Side-chain replacements in a minibinder against a PadR family regulator

The target is a PadR family transcriptional regulator from Candidatus Acetothermia bacterium.

Target sequence: MIGRGFLRYWVLRLLSEGPRTGYALAKELEERLGWRPSPGSLYPLLGSLAEQGLVEQSGEKPPRWRLTEKGAEALSALEKGKDEWKIVANVFAQAPKNIPNFSEFLRLFAQALASGKTGELASLLARVNAELAGILGGEGCGGRNR

Starting binder sequence: SSSSRARRKRELLEEWERDFRAFAEDLWLYAKFFGPGGDGDDEEMRRPMEERLRRQFRRLERILEEIARV

This is the structural model for those sequences.
């Protein structure tokens, strides 16, 4: 059974960029992932996706596979939450540059964990959480830090 | 020199940004497809992804250590 796996996702994603032969798909998967699927894995998956109406092939030789409208909708559903994740990831990617002492904070926090300071860290995090909520306005008007 | 240290720090921050974004994308994919309830037909791809994530994490750790030395 060809499930809703990682290979399925990448096939749909590559076909969203344009039609491909099965050979081109295997080559591009290797370039992106460092691993080339065997023909015994890839072509049954393509057949299963075609049965589901997610992809279709041309009558050419060799056939070119393309994403259907239904396939594009399936890919969009699989990527739900990816854009929100990218926004958060970009914040952390830039944090050492944009927030003074962020890299030093990460180092010190890791050292404190390794030395078993869990009670002291829990107390610190409770205070940090309260201050972050205040910065974010998550408590609304008034009443915070009581 | 101070200009040499400033250039080195900027280079490390650029490495962090690039490598963290790559790590974050691979982490999202890993959590999506290999987390609890994952499909067994993806198992041959799980280990290569875990090894890639491990290498990326070690590289990110080294970048933070180098920033601290500047």
């Amino acid at each position: 059974m060809i499930g809703r796996g990682f290979l399925r996702y990448w096939v749909l994603r590559l076909l969203s960029e344009g039609p491909r032969t099965g050979y081109a798909l295997a080559k591009e998967l290797e370039e992106r992932l460092g691993w080339r699927p065997s023909p015994g894995s890839l072509y049954p998956l393509l057949g299963s996706l075609a049965e589901q109406g997610l992809v279709e092939q041309s009558g050419e030789k060799p056939p070119r596979w393309r994403l259907t409208e239904k396939g594009a909708e399936a890919l969009s559903a699989l990527e739900k939450g990816k854009d929100e994740w990218k926004i958060v990831a970009n914040v952390f990617a830039q944090a050492p540059k944009n927030i003074p002492n962020f890299s030093e904070f990460l180092r010190l926090f890791a050292q404190a964990l390794a030395s078993g300071k869990t009670g002291e860290l829990a107390s610190l995090l409770a205070r940090v959480n309260a201050e972050l909520a205040g910065i974010l306005g998550g408590e609304g008007c008034g009443g915070r830090n009581r | 020199s101070s200009s040499s240290r400033a250039r080195r720090k900027r280079e490390l921050l650029e490495e962090w940004e690039r490598d963290f974004r790559a790590f974050a994308e691979d982490l999202w994919l890993y959590a999506k497809f290999f987390g609890p309830g994952g499909d067994g037909d993806d198992e041959e791809m799980r280990r290569p992804m875990e090894e890639r994530l491990r290498r990326q994490f070690r590289r990110l750790e080294r970048i933070l250590e180098e920033i601290a030395r500047v």

No experiment stands behind these structures or binding outcomes; all are computed predictions.

Would Phe33Asn be worth keeping in the starting binder? No, predicted binding declines. The binder's Phe33 rests against target Gly5, Phe6 and Tyr9. Asparagine still touches the first two and adds a hydrogen bond to the Phe6 backbone, but it no longer reaches Tyr9. The new bond apparently cannot make up for the broad contact of the ring.

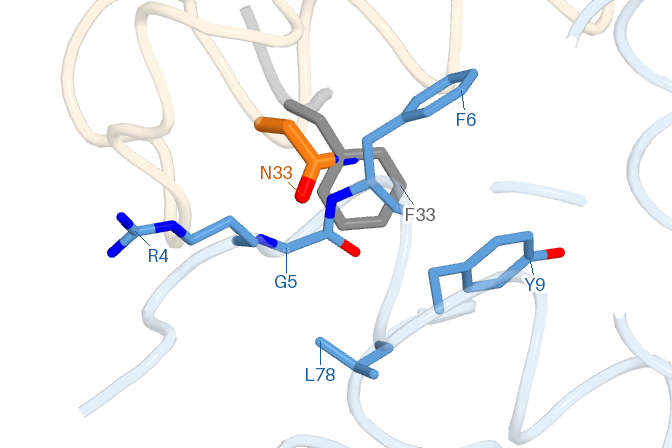
Phe33Asn near target Arg4, Gly5, Phe6, Tyr9 and Leu78, with the old side chain gray, the new one orange and target residues blue. Here and below, any dashes link polar atoms that lie close in one sampled model; the discussion ignores those that don't recur across predictions.

What is the expected affinity change for the Glu17Asp variant? A decrease. Glu17 lies against target Ala93, which aspartate, shorter by one methylene, only grazes. Since the charge is unchanged, the weakened contact is a plausible cause. The starting design remains the current lead.

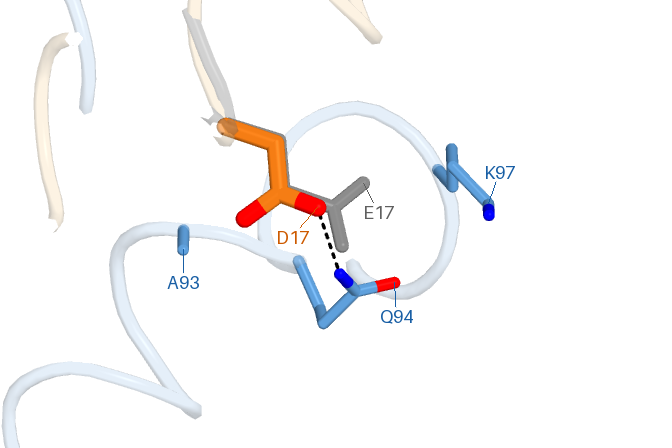
Glu17Asp beside target Ala93, Gln94 and Lys97.

How does Glu25Met + Gly40Asp compare with the current lead? It is predicted to bind better, and it becomes the current lead. Glu25 forms salt bridges with target Arg13 and Lys82; methionine gives these up and settles against Lys82, Trp85 and Lys86, where an indole ring and the lysines' hydrocarbon stems suit a flexible, nonpolar side chain. In the binder's loop, Gly40 has no lasting target contact, whereas aspartate hydrogen-bonds to the backbone of target Gly5 and Phe6. Either replacement, or both, could supply the gain.

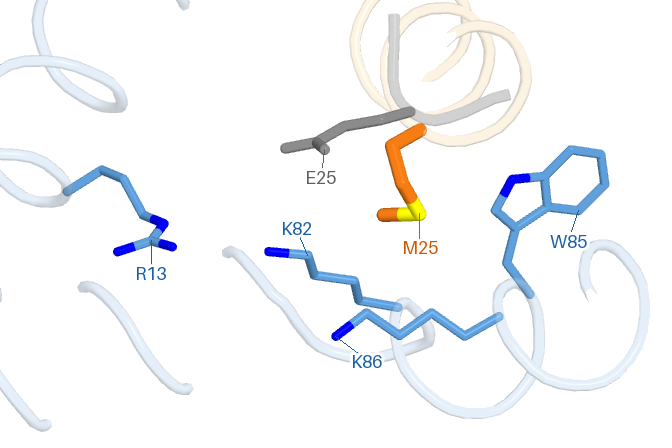
Glu25Met among target Arg13, Lys82, Trp85 and Lys86.

Does Glu17Gln hurt binding to the target? Yes, modelled binding suffers. In the current lead, Glu17 touches target Ala93 and Gln94 and hydrogen-bonds to the latter. Glutamine keeps only the Ala93 contact. The binder also shifts, pulling its Leu13 off target Pro96 and Lys97, so the cost may extend beyond the replaced residue.

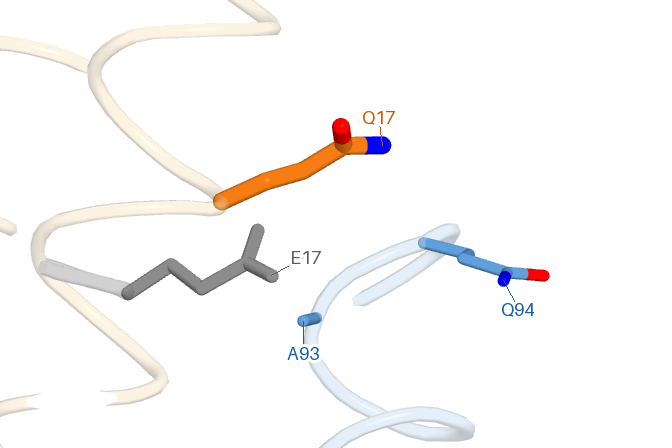
Glu17Gln beside target Ala93 and Gln94.

Suppose Leu13Gln + Ala68Asp is introduced: what happens to binding? It is expected to weaken. Leu13, on the binder's first helix, nestles against target Pro96 and Lys97, while the polar glutamine finds no stable partner. On the second helix, Ala68 only brushes target Arg107, and aspartate instead forms a salt bridge with Lys97. The binder changes position too. Lost nonpolar contact may outweigh the new charge pair, but the two effects cannot be separated.

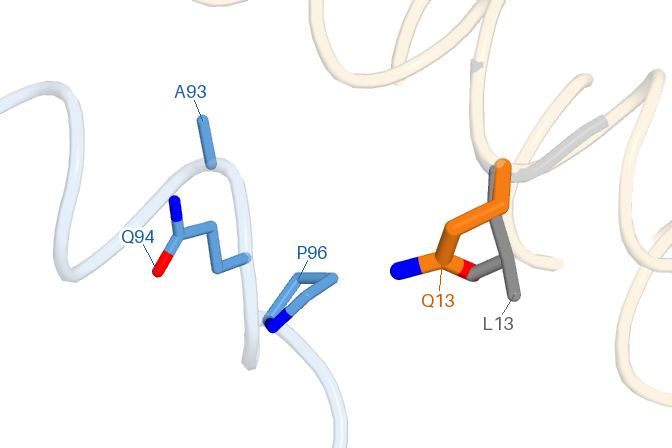
Leu13Gln near target Ala93, Gln94 and Pro96, with the old binder laid onto the new pose.

Would Arg21Gln be worth adopting? No, predicted binding falls sharply. Arg21 hydrogen-bonds to target Asn90 and leans on Ala93. Glutamine retains a bond to Asn90 but loses Ala93, and the binder moves, separating its Leu13 from target Lys97. A hydrogen bond alone seems insufficient here; the nonpolar stem of arginine may matter more.

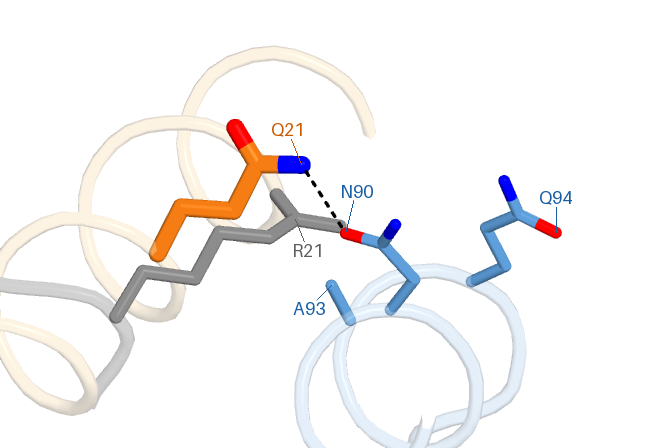
Arg21Gln beside target Asn90, Ala93 and Gln94.

What affinity change is expected for Arg21Leu? An increase, making this variant the current lead. Leucine gives up the hydrogen bond to target Asn90 and fits against Ala89, Asn90 and Ala93. Together with the glutamine result, this suggests that the alanine-lined face of this target helix rewards nonpolar coverage more than polar bonding.

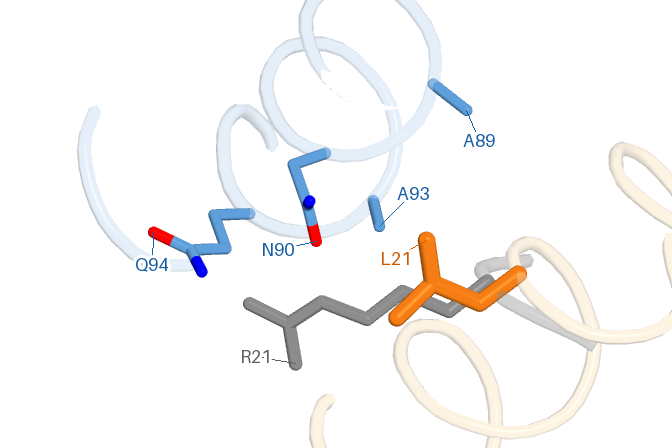
Arg21Leu beside target Ala89, Asn90, Ala93 and Gln94.

How does Phe33Ile measure up against the current lead? It is predicted to underperform. Isoleucine touches target Gly5, Phe6 and Tyr9 just as phenylalanine does, so the partners alone do not explain the decline. Next door, however, binder Lys32 leaves target Leu78 and bonds to the Lys80 backbone. A branched side chain may fit this patch less well than a flat ring.

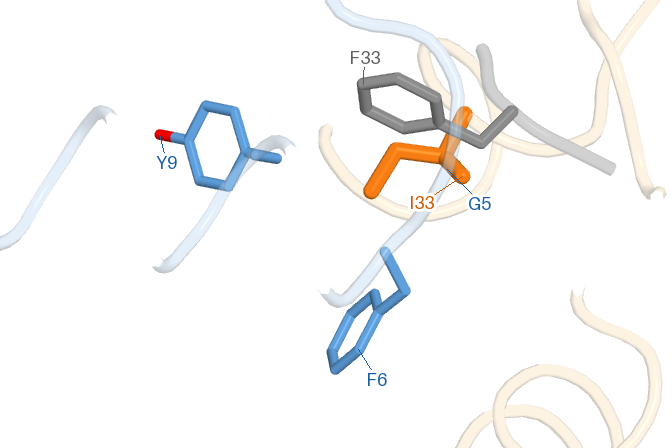
Phe33Ile beside target Gly5, Phe6 and Tyr9.

Does Phe33Tyr + Met45Leu harm binding? Yes, severely, according to the prediction. In the current lead, Phe33 meets target Gly5, Phe6 and Tyr9, while Met45, on the second helix, meets target Phe6, Leu7 and Trp35. The variant cannot be placed reliably on the target, so no contacts show whether the added hydroxyl, the shorter leucine or their combination is responsible.

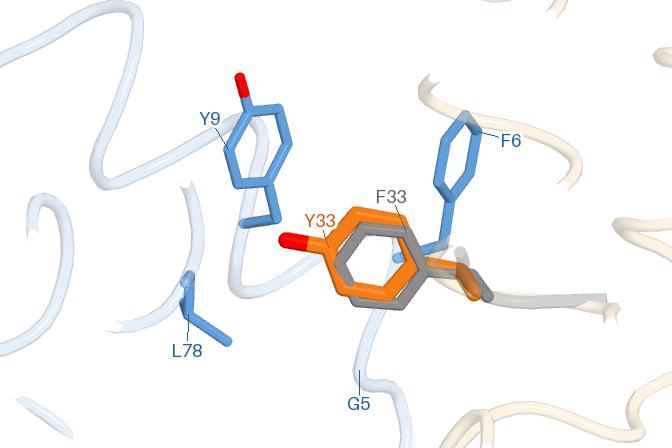
Phe33Tyr near target Gly5, Phe6, Tyr9 and Leu78, with the variant laid onto the earlier design's pose.

If the binder carries Phe33Trp + Asp42Pro, what becomes of its binding? It is predicted to weaken greatly. Tryptophan puts a larger ring where Phe33 meets target Gly5, Phe6 and Tyr9. Proline removes the charge behind a salt bridge from the binder's loop to target Arg4, and restricts the backbone. Either could be disruptive, but no dependable bound arrangement emerges to settle the matter.

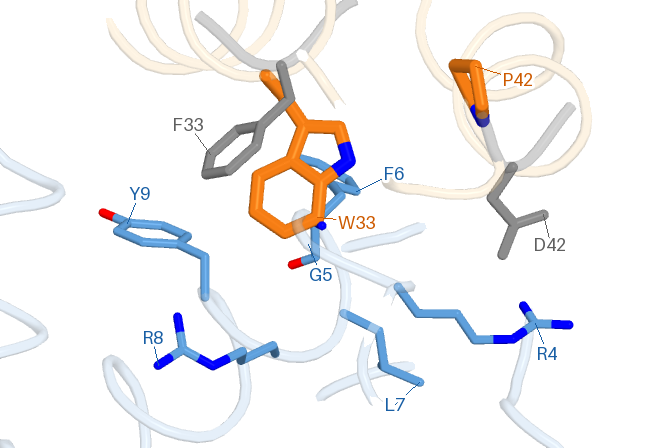
Phe33Trp + Asp42Pro near target Arg4 through Tyr9, with the variant laid onto the earlier design's pose.

Would Met25Asp + Phe33Tyr + Met45Leu be worth keeping? No, computed binding declines steeply. Aspartate scarcely reaches target Lys82, Trp85 and Lys86, which Met25 covers. Tyrosine keeps the partners of Phe33, while leucine keeps target Phe6 and Trp35 but loses Leu7. The salt bridge from binder Asp42 to target Arg4 also disappears. Position 25 shows the clearest local loss, though any of the replacements may contribute.

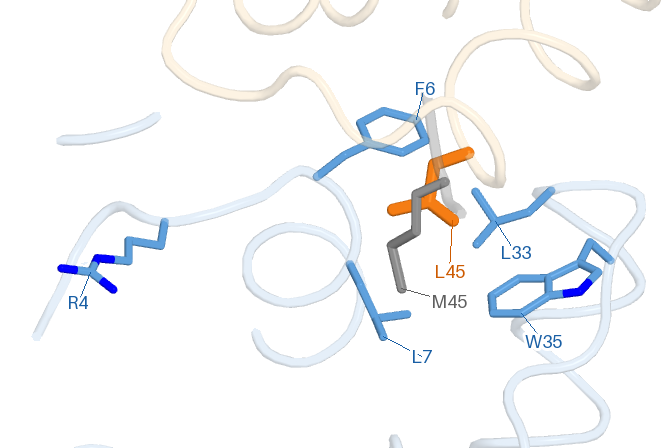
Met45Leu among target Arg4, Phe6, Leu7, Leu33 and Trp35.

What is the expected affinity change for Met25Asp alone? A decrease, though milder than with the preceding triple replacement. Aspartate loses target Lys82 and only skims Trp85 and Lys86, and binder Asp42 again loses its salt bridge. An acid might look attractive beside lysines, but this site appears to favor reach and nonpolar surface.

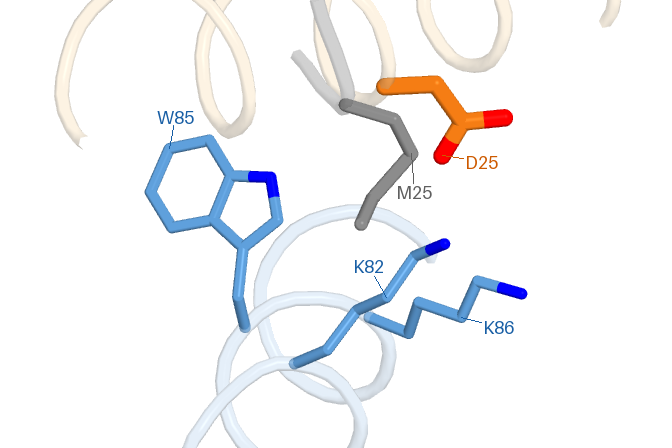
Met25Asp beside target Lys82, Trp85 and Lys86.

How does Lys32Tyr + Glu44Gln + Met45Leu fare against the current lead? It is predicted to fall far short. Before the change, binder Lys32 touches target Leu78 and hydrogen-bonds to its backbone, Glu44 lies against target Trp35, and Met45 covers target Phe6, Leu7 and Trp35. The variant's placement is too uncertain to read new contacts, leaving the cause unresolved.

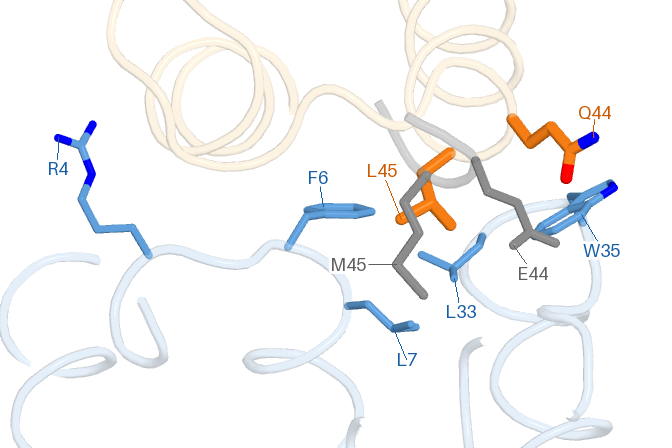
Glu44Gln + Met45Leu near target Arg4, Phe6, Leu7, Leu33 and Trp35.

Does Leu21Glu + Leu29Ala + Met45Ser hurt binding? Yes, predicted binding suffers badly. All three original side chains make nonpolar contacts: Leu21 with target Ala89, Asn90 and Ala93, Leu29 with target Tyr9 and Trp10, and Met45 with target Phe6, Leu7 and Trp35. Charged or small replacements plausibly strip hydrophobic surface from several patches at once, although there is no trustworthy model of the complex to confirm this.

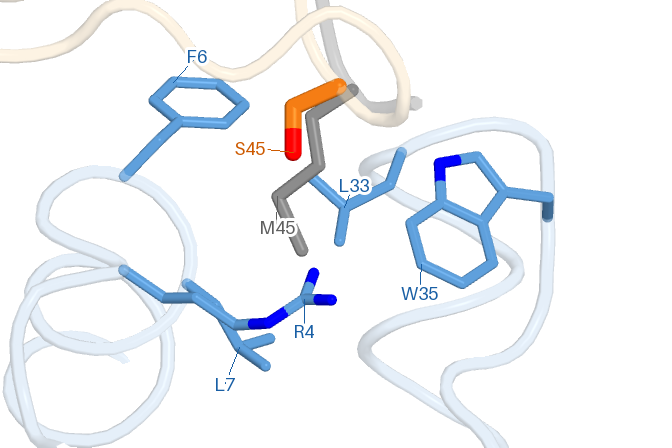
Met45Ser near target Phe6, Leu7, Leu33 and Trp35, with the variant laid onto the earlier design's pose.

Suppose Phe20Tyr + Met25His + Leu27Ala is introduced: how does binding respond? It is expected to weaken greatly. Tyrosine preserves the contacts of Phe20 with target Ala89, Phe92 and Ala93, and position 27 has no persistent target contact before or after. Histidine abandons target Lys82, Trp85 and Lys86 for Trp10. That echoes the loss seen with Met25Asp, but the added hydroxyl or altered packing within the binder could also matter.

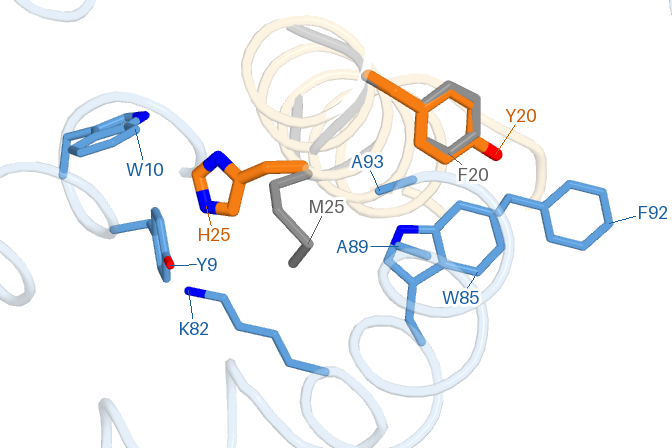
Phe20Tyr + Met25His near target Trp10, Lys82, Trp85, Ala89, Phe92 and Ala93.

Would Glu17Ala + Met45Leu + Pro48His be worth adopting? Yes, predicted binding improves, and all three are carried forward. Alanine keeps target Ala93 while giving up the hydrogen bond to Gln94, and leucine keeps target Phe6 and Trp35 without Leu7. Pro48 hardly reaches target Leu33, whereas histidine hydrogen-bonds to the backbone of target Leu33 and Gly34 and rests against Gly34 and Trp35. Binder Arg52 also gains a bond to the target Leu33 backbone. These new contacts may drive the gain, but no variant isolates them. Met45Leu, previously seen only in combinations that fare much worse, is evidently tolerated in this one.

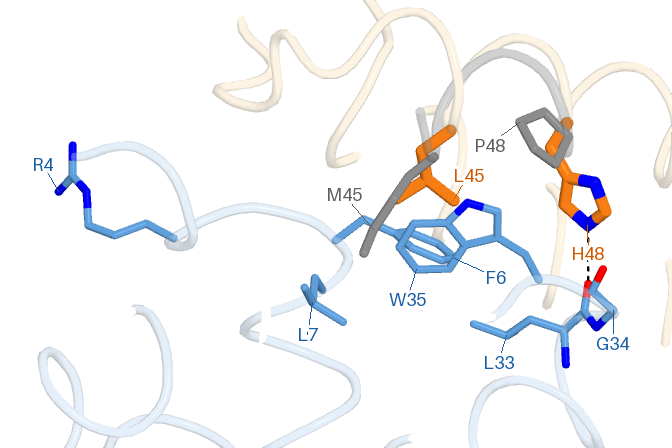
Met45Leu + Pro48His near target Phe6, Leu7, Leu33, Gly34 and Trp35.

This variant is the best overall, carrying Glu17Ala + Arg21Leu + Glu25Met + Gly40Asp + Met45Leu + Pro48His. It is predicted to bind far better than the starting design, with a confidently modelled interface.

Final binder sequence: SSSSRARRKRELLEEWARDFLAFAMDLWLYAKFFGPGGDDDDEELRRHMEERLRRQFRRLERILEEIARV

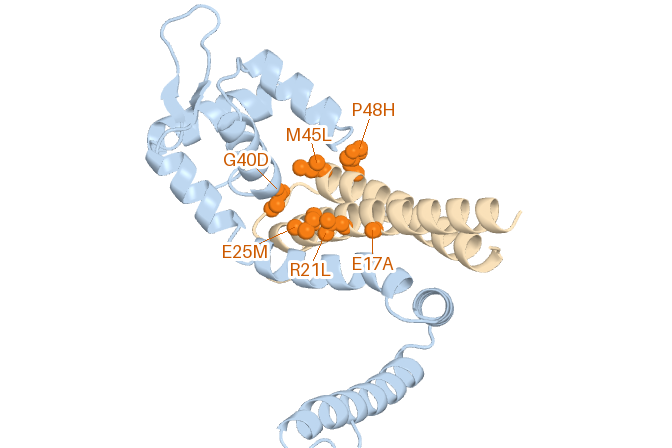
The whole final complex, with the target pale blue, the binder pale orange and side chains that differ from the start as orange spheres.

The predictions favor a largely nonpolar face on the binder's first helix. Leu13, Trp16, Phe20 and Trp28 cover the target from Glu79 to Lys97. Between them, leucine suits position 21 near target Ala89, and a long, nonpolar methionine suits position 25 against target Lys82, Trp85 and Lys86. Position 17 can be as small as alanine, at least in the final combination.

Around target Phe6, Tyr9, Trp10 and Trp35, the favored design keeps hydrophobic side chains at binder positions 29, 33, 34, 45 and 49, with phenylalanine preferred at 33. Its polar residues Lys32, Asp40, His48 and Arg52 all hydrogen-bond to the target's backbone.

The predictions argue against aspartate or glutamine at binder position 17, glutamine at 21, aspartate at 25, and asparagine or isoleucine at 33. Larger rings at 33 are suspect, though tried only in combinations. More broadly, they discourage giving up an established nonpolar contact for an isolated hydrogen bond or salt bridge.